Researcher: A loop tyrosine, wedged between a proline and a cysteine, stands out in this site on a zinc finger CHCC-type domain-containing protein from Pseudomonadota.

The target sequence is: MAETHIPYYQNTDGHSVIEIPVKKFKCIGANPPHDHPHIYLDMGKNNSIVCPYCSTLYKYNSTLSEFETIPPNCLVEN

The starting antibody Fv is: VH: EVQLVESGGGLVQPKGSLKLSCAASGFTFSSYPMNWVRQAPGKGLEWVARIMGVLGSYVTYYADSVKDRFTISRDDSQSMLYLQMNNLKTEDTAMYYCVRMFFDYWGQGTSVTVSS VL: DIQMTQSPASLSASVGETVTITCRASGNIHDTLAWFQQKQGKSPQLLVYNANTLMDGVPSRFSGSGSGTQYSLKINSLQPEDFGSYYCQHVDDTSFTFGGGTKLEIK

Predicted starting complex, target first:
């Protein structure tokens, strides 16, 4: 299924790095109700970005499917 | 209870230096990115600098107005945040606030006056 | 770099009135916007984040709204404790940008 809206990612488990298949996304930190303010992040021409709130390093990985993360299960399901 | 207490403000001449401190308590300090925000008398808020916590490898970020003059640092063993201010200018005159992570907790501020 | 333009710079109102403060961004900020209240002589306090989510303990007479480049803070039925300064804030990966502020004074 193709998604055209901006995906949200979480780091409740405290991973130092999360690989994701997109460059434009939101980070929420931990899952609700312990989330930080939701922040829009855009890697631009770069292949990584750090969340200024929770320090999570997101790396772009074009080989992942739209629902995959490394480590698994970091996509916030709607 | 989260507490942030700033100190080290005072009167300093232009081109001088000053080091601010912030004592933190009531939370796991090493886990939190920390910020300095300033407010010139009668003016608005201006973010100055951030230092990440242990998860972000203590990476630092600065506003353009202070880059290369100010250095943010932390000592997690003492739960202390610092701001070393060098080559001070009159426009650096402000109340300086220690601020946690996403601006949810603020100290009471310490006053810096840069005047000849 | 995103610039935030806040209006009005000052506003006089009576207890019981409804006021609205606005903040415009120079580009789309995707609801990454917070509102702060600063009472005279005190440190700022976070009121609203994610454009429209109230912090715990903030009275329901406060509400945030907007999307894209234009956002508002509305205060219904003003109370004496609501007077002070209000600031919007946008956050990106490297920096934070505050609006210029709105001073809300009792008429």
């Amino acid at each position: 299924m193709a998604e055209t809206h901006i995906p949200y990612y979480q780091n409740t488990d405290g991973h130092s790095v999360i690989e994701i298949p997109v460059k434009k996304f939101k980070c929420i930190g931990a899952n609700p109700p312990h989330d930080h303010p939701h922040i829009y992040l855009d890697m631009g021409k770069n292949n990584s970005i750090v969340c200024p709130y929770c320090s999570t390093l997101y790396k772009y990985n074009s080989t992942l499917s739209e629902f995959e993360t490394i480590p698994p299960n970091c996509l916030v399901e709607n | 209870e989260v507490q942030l207490v700033e100190s080290g403000g005072g009167l300093v001449q232009p081109k001088g230096s000053l080091k601010l401190s912030c004592a933190a308590s009531g939370f796991t300090f090493s886990s939190y990115p920390m910020n300095w925000v300033r407010q010139a008398p009668g003016k608005g808020l201006e973010w100055v600098a951030r230092i990440m916590g242990v998860l972000g490898s203590y990476v630092t970020y600065y506003a353009d107005s202070v880059k290369d003059r100010f250095t943010i640092s932390r000592d997690d063993s003492q739960s202390m945040l610092y701001l070393q201010m060098n080559n001070l200018k009159t426009e650096d005159t402000a109340m300086y606030y220690c601020v946690r992570m996403f601006f949810d907790y603020w100290g009471q501020g310490t006053s810096v006056t840069v005047s000849s | 770099d995103i610039q935030m333009t806040q209006s009005p710079a000052s506003l006089s109102a009576s207890v019981g009135e409804t006021v609205t403060i606005t903040c415009r961004a120079s580009g789309n900020i995707h609801d990454t916007l917070a509102w702060f209240q600063q009472k005279q002589g005190k440190s700022p306090q976070l009121l609203v984040y994610n454009a429209n989510t109230l912090m715990d303990g903030v009275p329901s007479r406060f509400s945030g709204s907007g999307s894209g480049t234009q956002y508002s803070l509305k205060i219904n039925s003003l109370q004496p404790e609501d007077f002070g300064s209000y600031y919007c804030q946008h956050v990106d990966d490297t920096s934070f940008t505050f609006g210029g502020g709105t001073k809300l004074e009792i008429k």

How do they meet?

Modeller: The structures and binding effects are all model predictions, with no assay behind them. Numbering is sequential along each chain. HC and LC mark the antibody's heavy and light chains, and unprefixed residues are the target's.

That tyrosine, Y53, touches HC M101, HC F102 and LC V91, while neighbouring P52 meets HC R50, HC M52 and LC F96. The light chain also hydrogen-bonds to the target backbone at H38 and Y40.

Researcher: With that design as the current lead, what do LC D31R in CDR-L1 and LC D93L in CDR-L3 do?

Modeller: Predicted affinity decreases. LC D31 only grazes K26, whereas the arginine lies against E3. The leucine keeps the aspartate's contact with I49. Elsewhere LC H30 gains I6, but HC R50 stops packing against P52. Neither replacement can be blamed separately, and neither is kept.

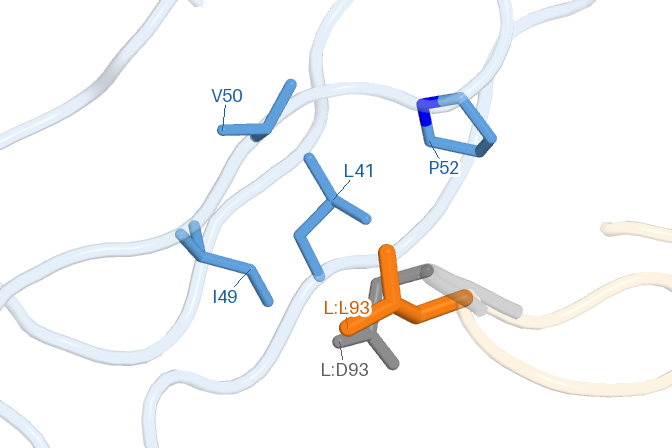
LC D93L is shown near I49 and P52, with the old side chain gray, the new one orange and target residues blue. Each close-up shows one of several predicted models, with close polar atoms joined by dashes; the text counts only contacts that most of the models share.

Researcher: What about HC G56E in CDR-H2 with LC T32R in CDR-L1?

Modeller: This mutant is much less likely to bind, by the model, and has no reliable placement. In the current lead, HC G56 skims S55, while LC T32 rests on I39 and hydrogen-bonds to the Y40 backbone. Long, charged side chains may not fit where these small residues sit.

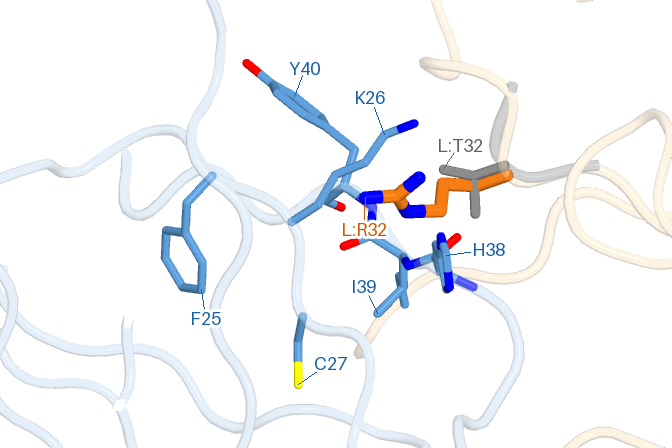
LC T32R is overlaid on the earlier design's pose, beside target K26, I39 and Y40.

Researcher: And HC L55Y with LC H30W, in those same loops?

Modeller: Predicted affinity falls sharply. HC L55 brushes G14, C54 and S55, and the tyrosine brushes only S55. The tryptophan preserves the histidine's Y40 contact and backbone hydrogen bond to K26, adding E3, T4 and I6. These contacts do not explain so large a loss.

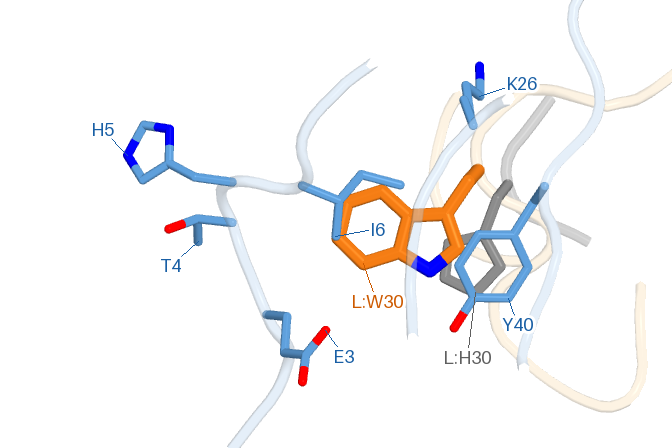
LC H30W appears with target E3, T4, I6, K26 and Y40.

Researcher: How does HC M52I in CDR-H2 fare alongside LC N50L in CDR-L2?

Modeller: The model finds binding far less likely and cannot place the antibody with confidence. HC M52 normally lies against P52 and S55, while LC N50 touches P37 and H38 and hydrogen-bonds to the H38 backbone. Leucine has no polar side-chain group, and isoleucine branches where methionine is slender, so either could be responsible.

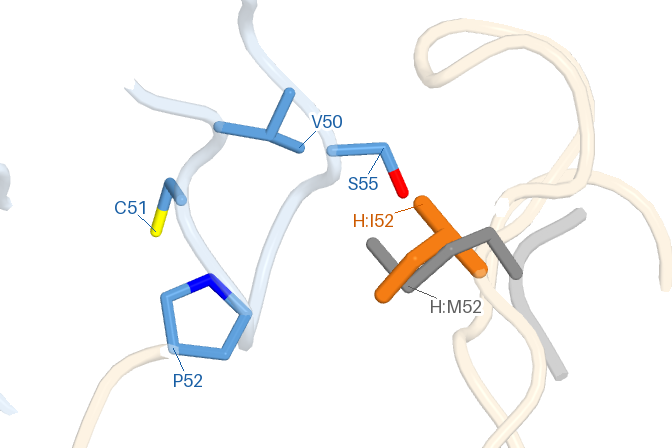
HC M52I is drawn beside target V50, C51, P52 and S55.

Researcher: What happens with LC T32E and LC D93S?

Modeller: There is a large decrease in predicted affinity, with no trustworthy pose. The threonine's contacts with I39 and Y40 are again at stake, along with the aspartate's on I49. Both mutants that put a long, charged residue at LC 32 fare badly, which suggests that compact threonine suits it, though each carries another replacement.

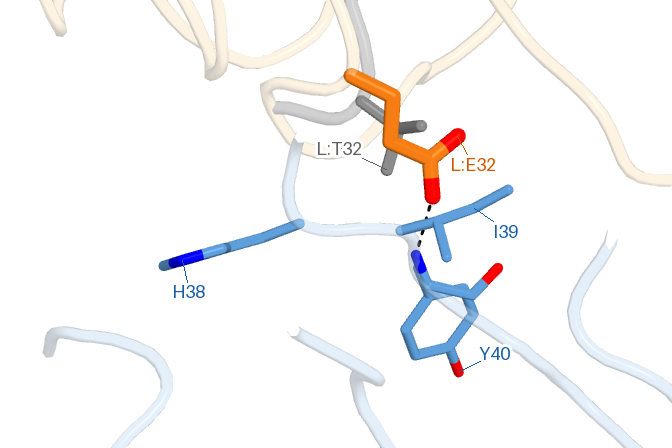
LC T32E is shown with target H38, I39 and Y40.

Researcher: Suppose the replacements are HC M52L and, in CDR-L3, LC V91I.

Modeller: Predicted affinity goes down, so the starting design remains the current lead. The isoleucine adds P52 to the valine's contacts with I39 and Y53. The leucine, however, only skims V50, P52 and S55, where methionine packs against the latter two. An unbranched chain may follow that surface better.

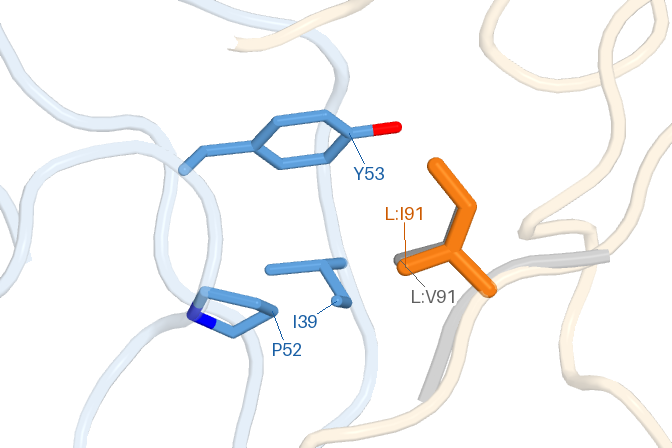
LC V91I appears among target I39, P52 and Y53.

Researcher: What comes of HC F102Y in CDR-H3 with LC D93A?

Modeller: Predicted affinity increases, and this mutant becomes the current lead. The tyrosine meets H36, P37 and Y53 just as phenylalanine does, the alanine retains I49, and LC H30 gains a hydrogen bond to E3. Removing a charge beside hydrophobic I49 plausibly helps, but the credit belongs to the pair.

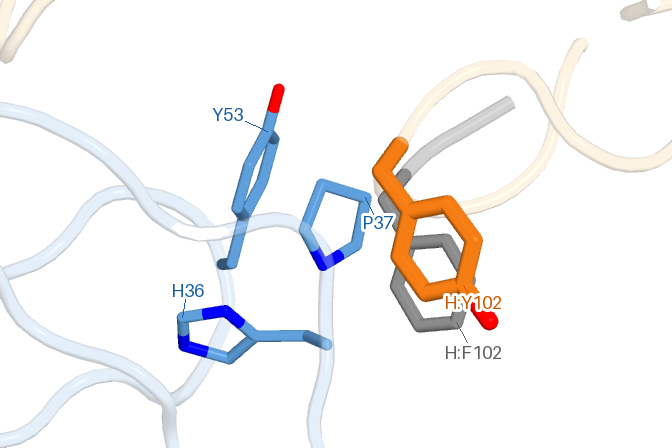
HC F102Y is drawn with target H36, P37 and Y53.

Researcher: And LC A93L on its own?

Modeller: It lowers predicted affinity, so alanine stays. Both side chains touch I49, and the contacts show no clear cause. Since this replacement stands alone, the preference for alanine is more direct, perhaps reflecting limited room beside I49.

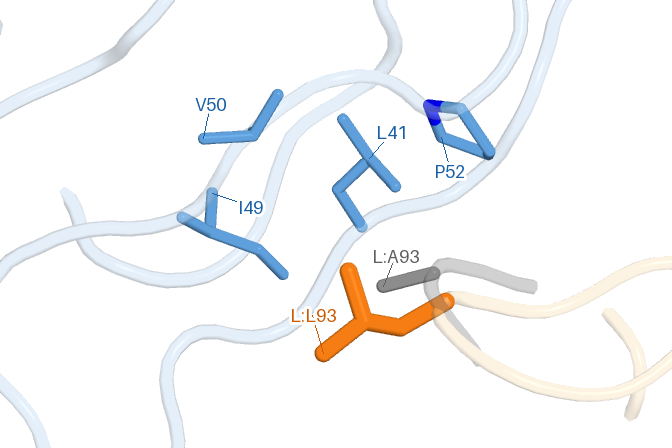
LC A93L is shown near target L41, I49, V50 and P52.

Researcher: What does HC Y102S do by itself?

Modeller: The mutant is less likely to bind, by the model. Serine still touches P37 and Y53 but loses the tyrosine's contact with H36. It is probably too short to cover the whole patch.

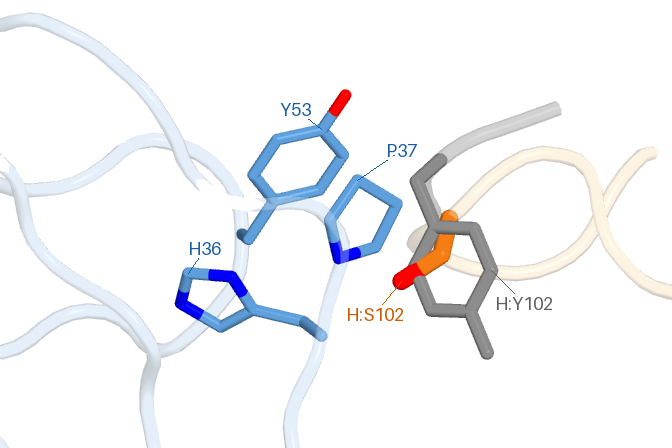
HC Y102S appears beside target H36, P37 and Y53.

Researcher: How about HC G56L together with LC H30R?

Modeller: Predicted affinity drops steeply, and no dependable complex emerges. In the current lead, LC H30 lies against E3 and Y40 and hydrogen-bonds to E3 and, through its backbone, K26. Flexible arginine may be a poor substitute for that ring, or leucine may disturb the loop where HC G56 skims S55.

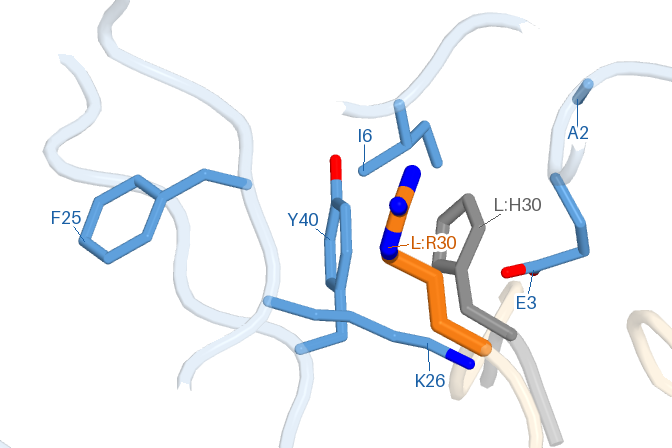
LC H30R is superimposed on the earlier design's pose, near target E3, I6, K26 and Y40.

Researcher: What follows from HC G53N in CDR-H2 and the framework replacement LC Y49V?

Modeller: By the model, binding becomes more likely, and both join the current lead. HC G53 has no stable target contact, but asparagine hydrogen-bonds to S55, and nearby HC L55 now settles against S16 and S55. The valine keeps the tyrosine's contact with P37. A closer fit around S55 is a reasonable explanation, although the valine may contribute too.

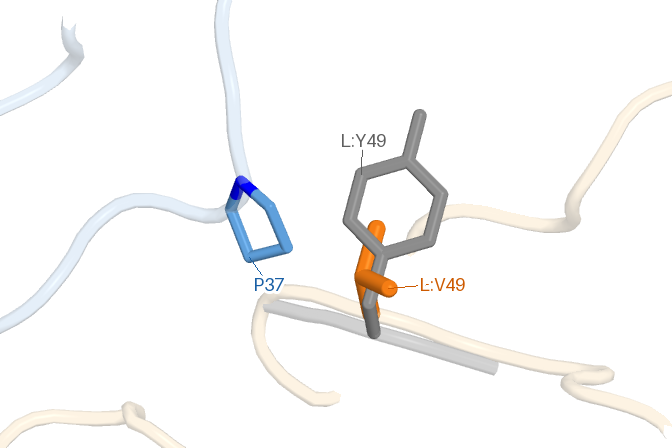
LC Y49V is drawn next to target P37.

Researcher: And HC G56M with LC D31N?

Modeller: Predicted affinity decreases greatly. The asparagine grazes K26 much as aspartate does. Methionine goes beyond glycine's light touch on S55 to pack against V50 and S55, but HC L55 loses its hold on S16 and S55. The new contacts may come at that neighbour's expense.

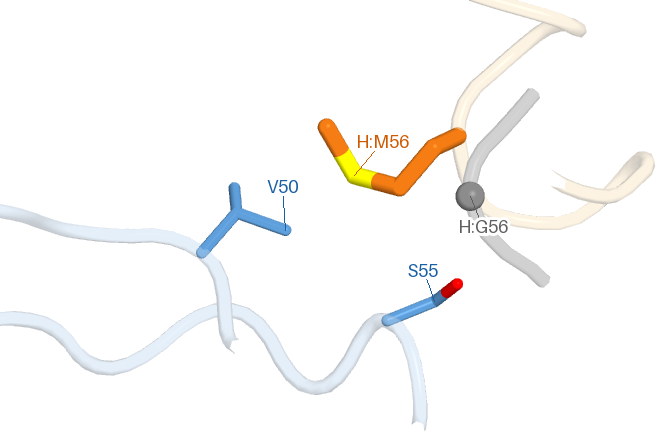
HC G56M is shown with target V50 and S55.

Researcher: What is the effect of HC Y102K plus LC D31G?

Modeller: Predicted affinity is about the same, and the current lead stands. Lysine keeps H36 and P37 but loses Y53, and glycine gives up the faint K26 contact. HC M101 trades H36 and C54 for P52, while HC R50 loses its hydrogen bond to the P52 backbone. Set beside the serine result, this hints that reaching H36 matters more than having a ring, unless the glycine is offsetting a loss.

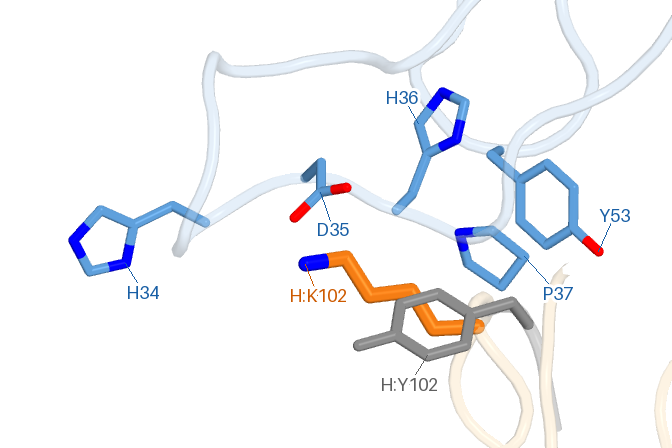
HC Y102K appears with target H34, D35, H36, P37 and Y53.

Researcher: How does HC G56W do with LC A93L?

Modeller: This mutant is far less likely to bind, by the model. Where glycine hardly reaches S55, tryptophan covers V50, S55 and L57 and forms hydrogen bonds with S55. Leucine keeps I49, and LC N50 gains P37. However, HC R50 loses packing against P52, HC L55 against S16 and HC M101 against H36. The leucine is already unfavorable alone, and bulk at HC 56 may add to the cost by shifting the heavy chain.

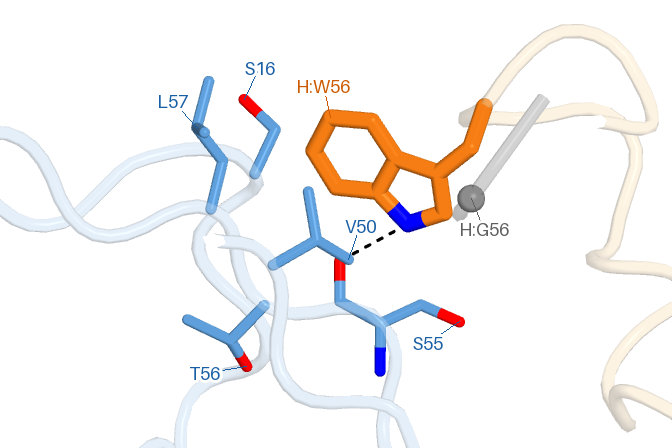
HC G56W is drawn among target S16, V50, S55 and L57.

Researcher: What about HC N53T with LC A93L?

Modeller: The loss of predicted affinity is large. Threonine hydrogen-bonds to S55 as asparagine does, and leucine touches I49 as alanine does, so the contacts leave it unexplained. The drop exceeds that of leucine alone in an earlier lead, hinting that threonine is an imperfect substitute.

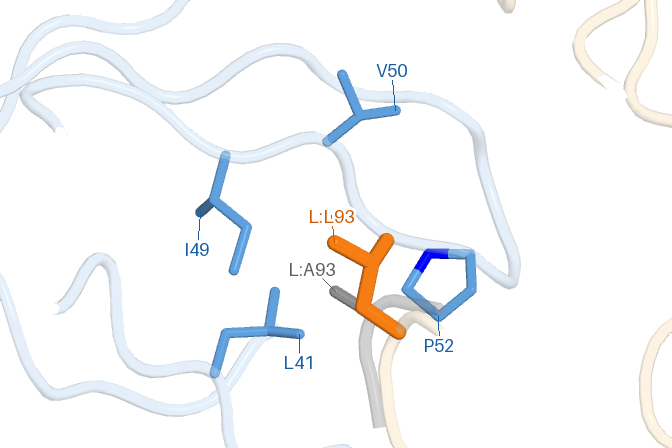
LC A93L appears beside target L41, I49, V50 and P52.

Researcher: And LC F96V, in CDR-L3?

Modeller: Predicted affinity rises, making this the current lead. Phenylalanine rests on P52, whereas valine has no lasting target contact. HC R50 also loses its hydrogen bond to the P52 backbone, and HC M101 loses C54. The gain belongs to this replacement, yet the contacts do not account for it. Relief of crowding is one possibility.

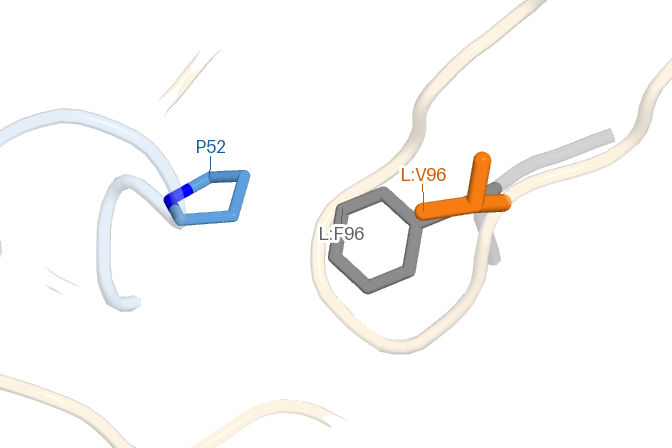
LC F96V is shown with target P52.

Researcher: Which design comes out best overall?

Modeller: That one, which carries HC G53N, HC F102Y, LC Y49V, LC D93A and LC F96V. Its predicted affinity is far above that of the start, and its interface is modelled with confidence.

Its sequence is: VH: EVQLVESGGGLVQPKGSLKLSCAASGFTFSSYPMNWVRQAPGKGLEWVARIMNVLGSYVTYYADSVKDRFTISRDDSQSMLYLQMNNLKTEDTAMYYCVRMYFDYWGQGTSVTVSS VL: DIQMTQSPASLSASVGETVTITCRASGNIHDTLAWFQQKQGKSPQLLVVNANTLMDGVPSRFSGSGSGTQYSLKINSLQPEDFGSYYCQHVDATSVTFGGGTKLEIK

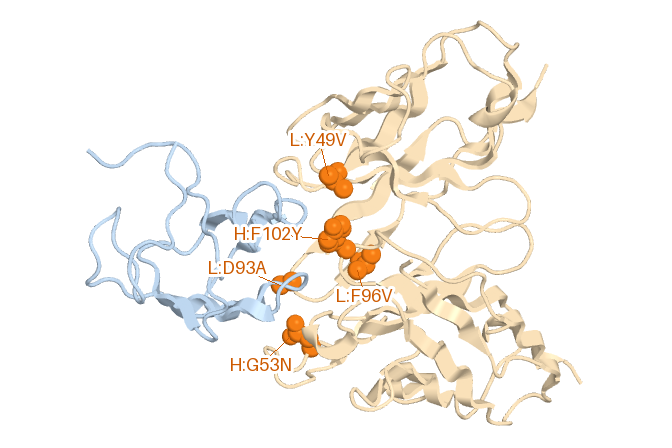
The whole final complex has the target in pale blue and the binder in pale orange, with side chains that differ from the start as orange spheres.

Researcher: What does this target want from a binder?

Modeller: The predictions favor a largely nonpolar surround for Y53, supplied by HC P33, HC M101, HC Y102 and LC V91, with HC 102 long enough to reach H36. HC R50 and unbranched HC M52 cover P52, while HC N53 offers S55 a hydrogen bond beside the packing of HC L55.

On the light chain, they favor compact polar residues, LC T32 and LC N50, against the target backbone at Y40 and H38, with LC H30 by K26 and Y40. Alanine suits LC 93 beside I49, valine suffices at LC 49 beside P37, and valine is preferred to phenylalanine at LC 96.

They disfavor leucine at LC 93, serine at HC 102, long charged residues at LC 32, tryptophan or arginine at LC 30, and larger residues in place of HC G56, even when these add contacts. Only the preferences at LC 93, LC 96 and HC 102 have support from single replacements, so the others are less certain.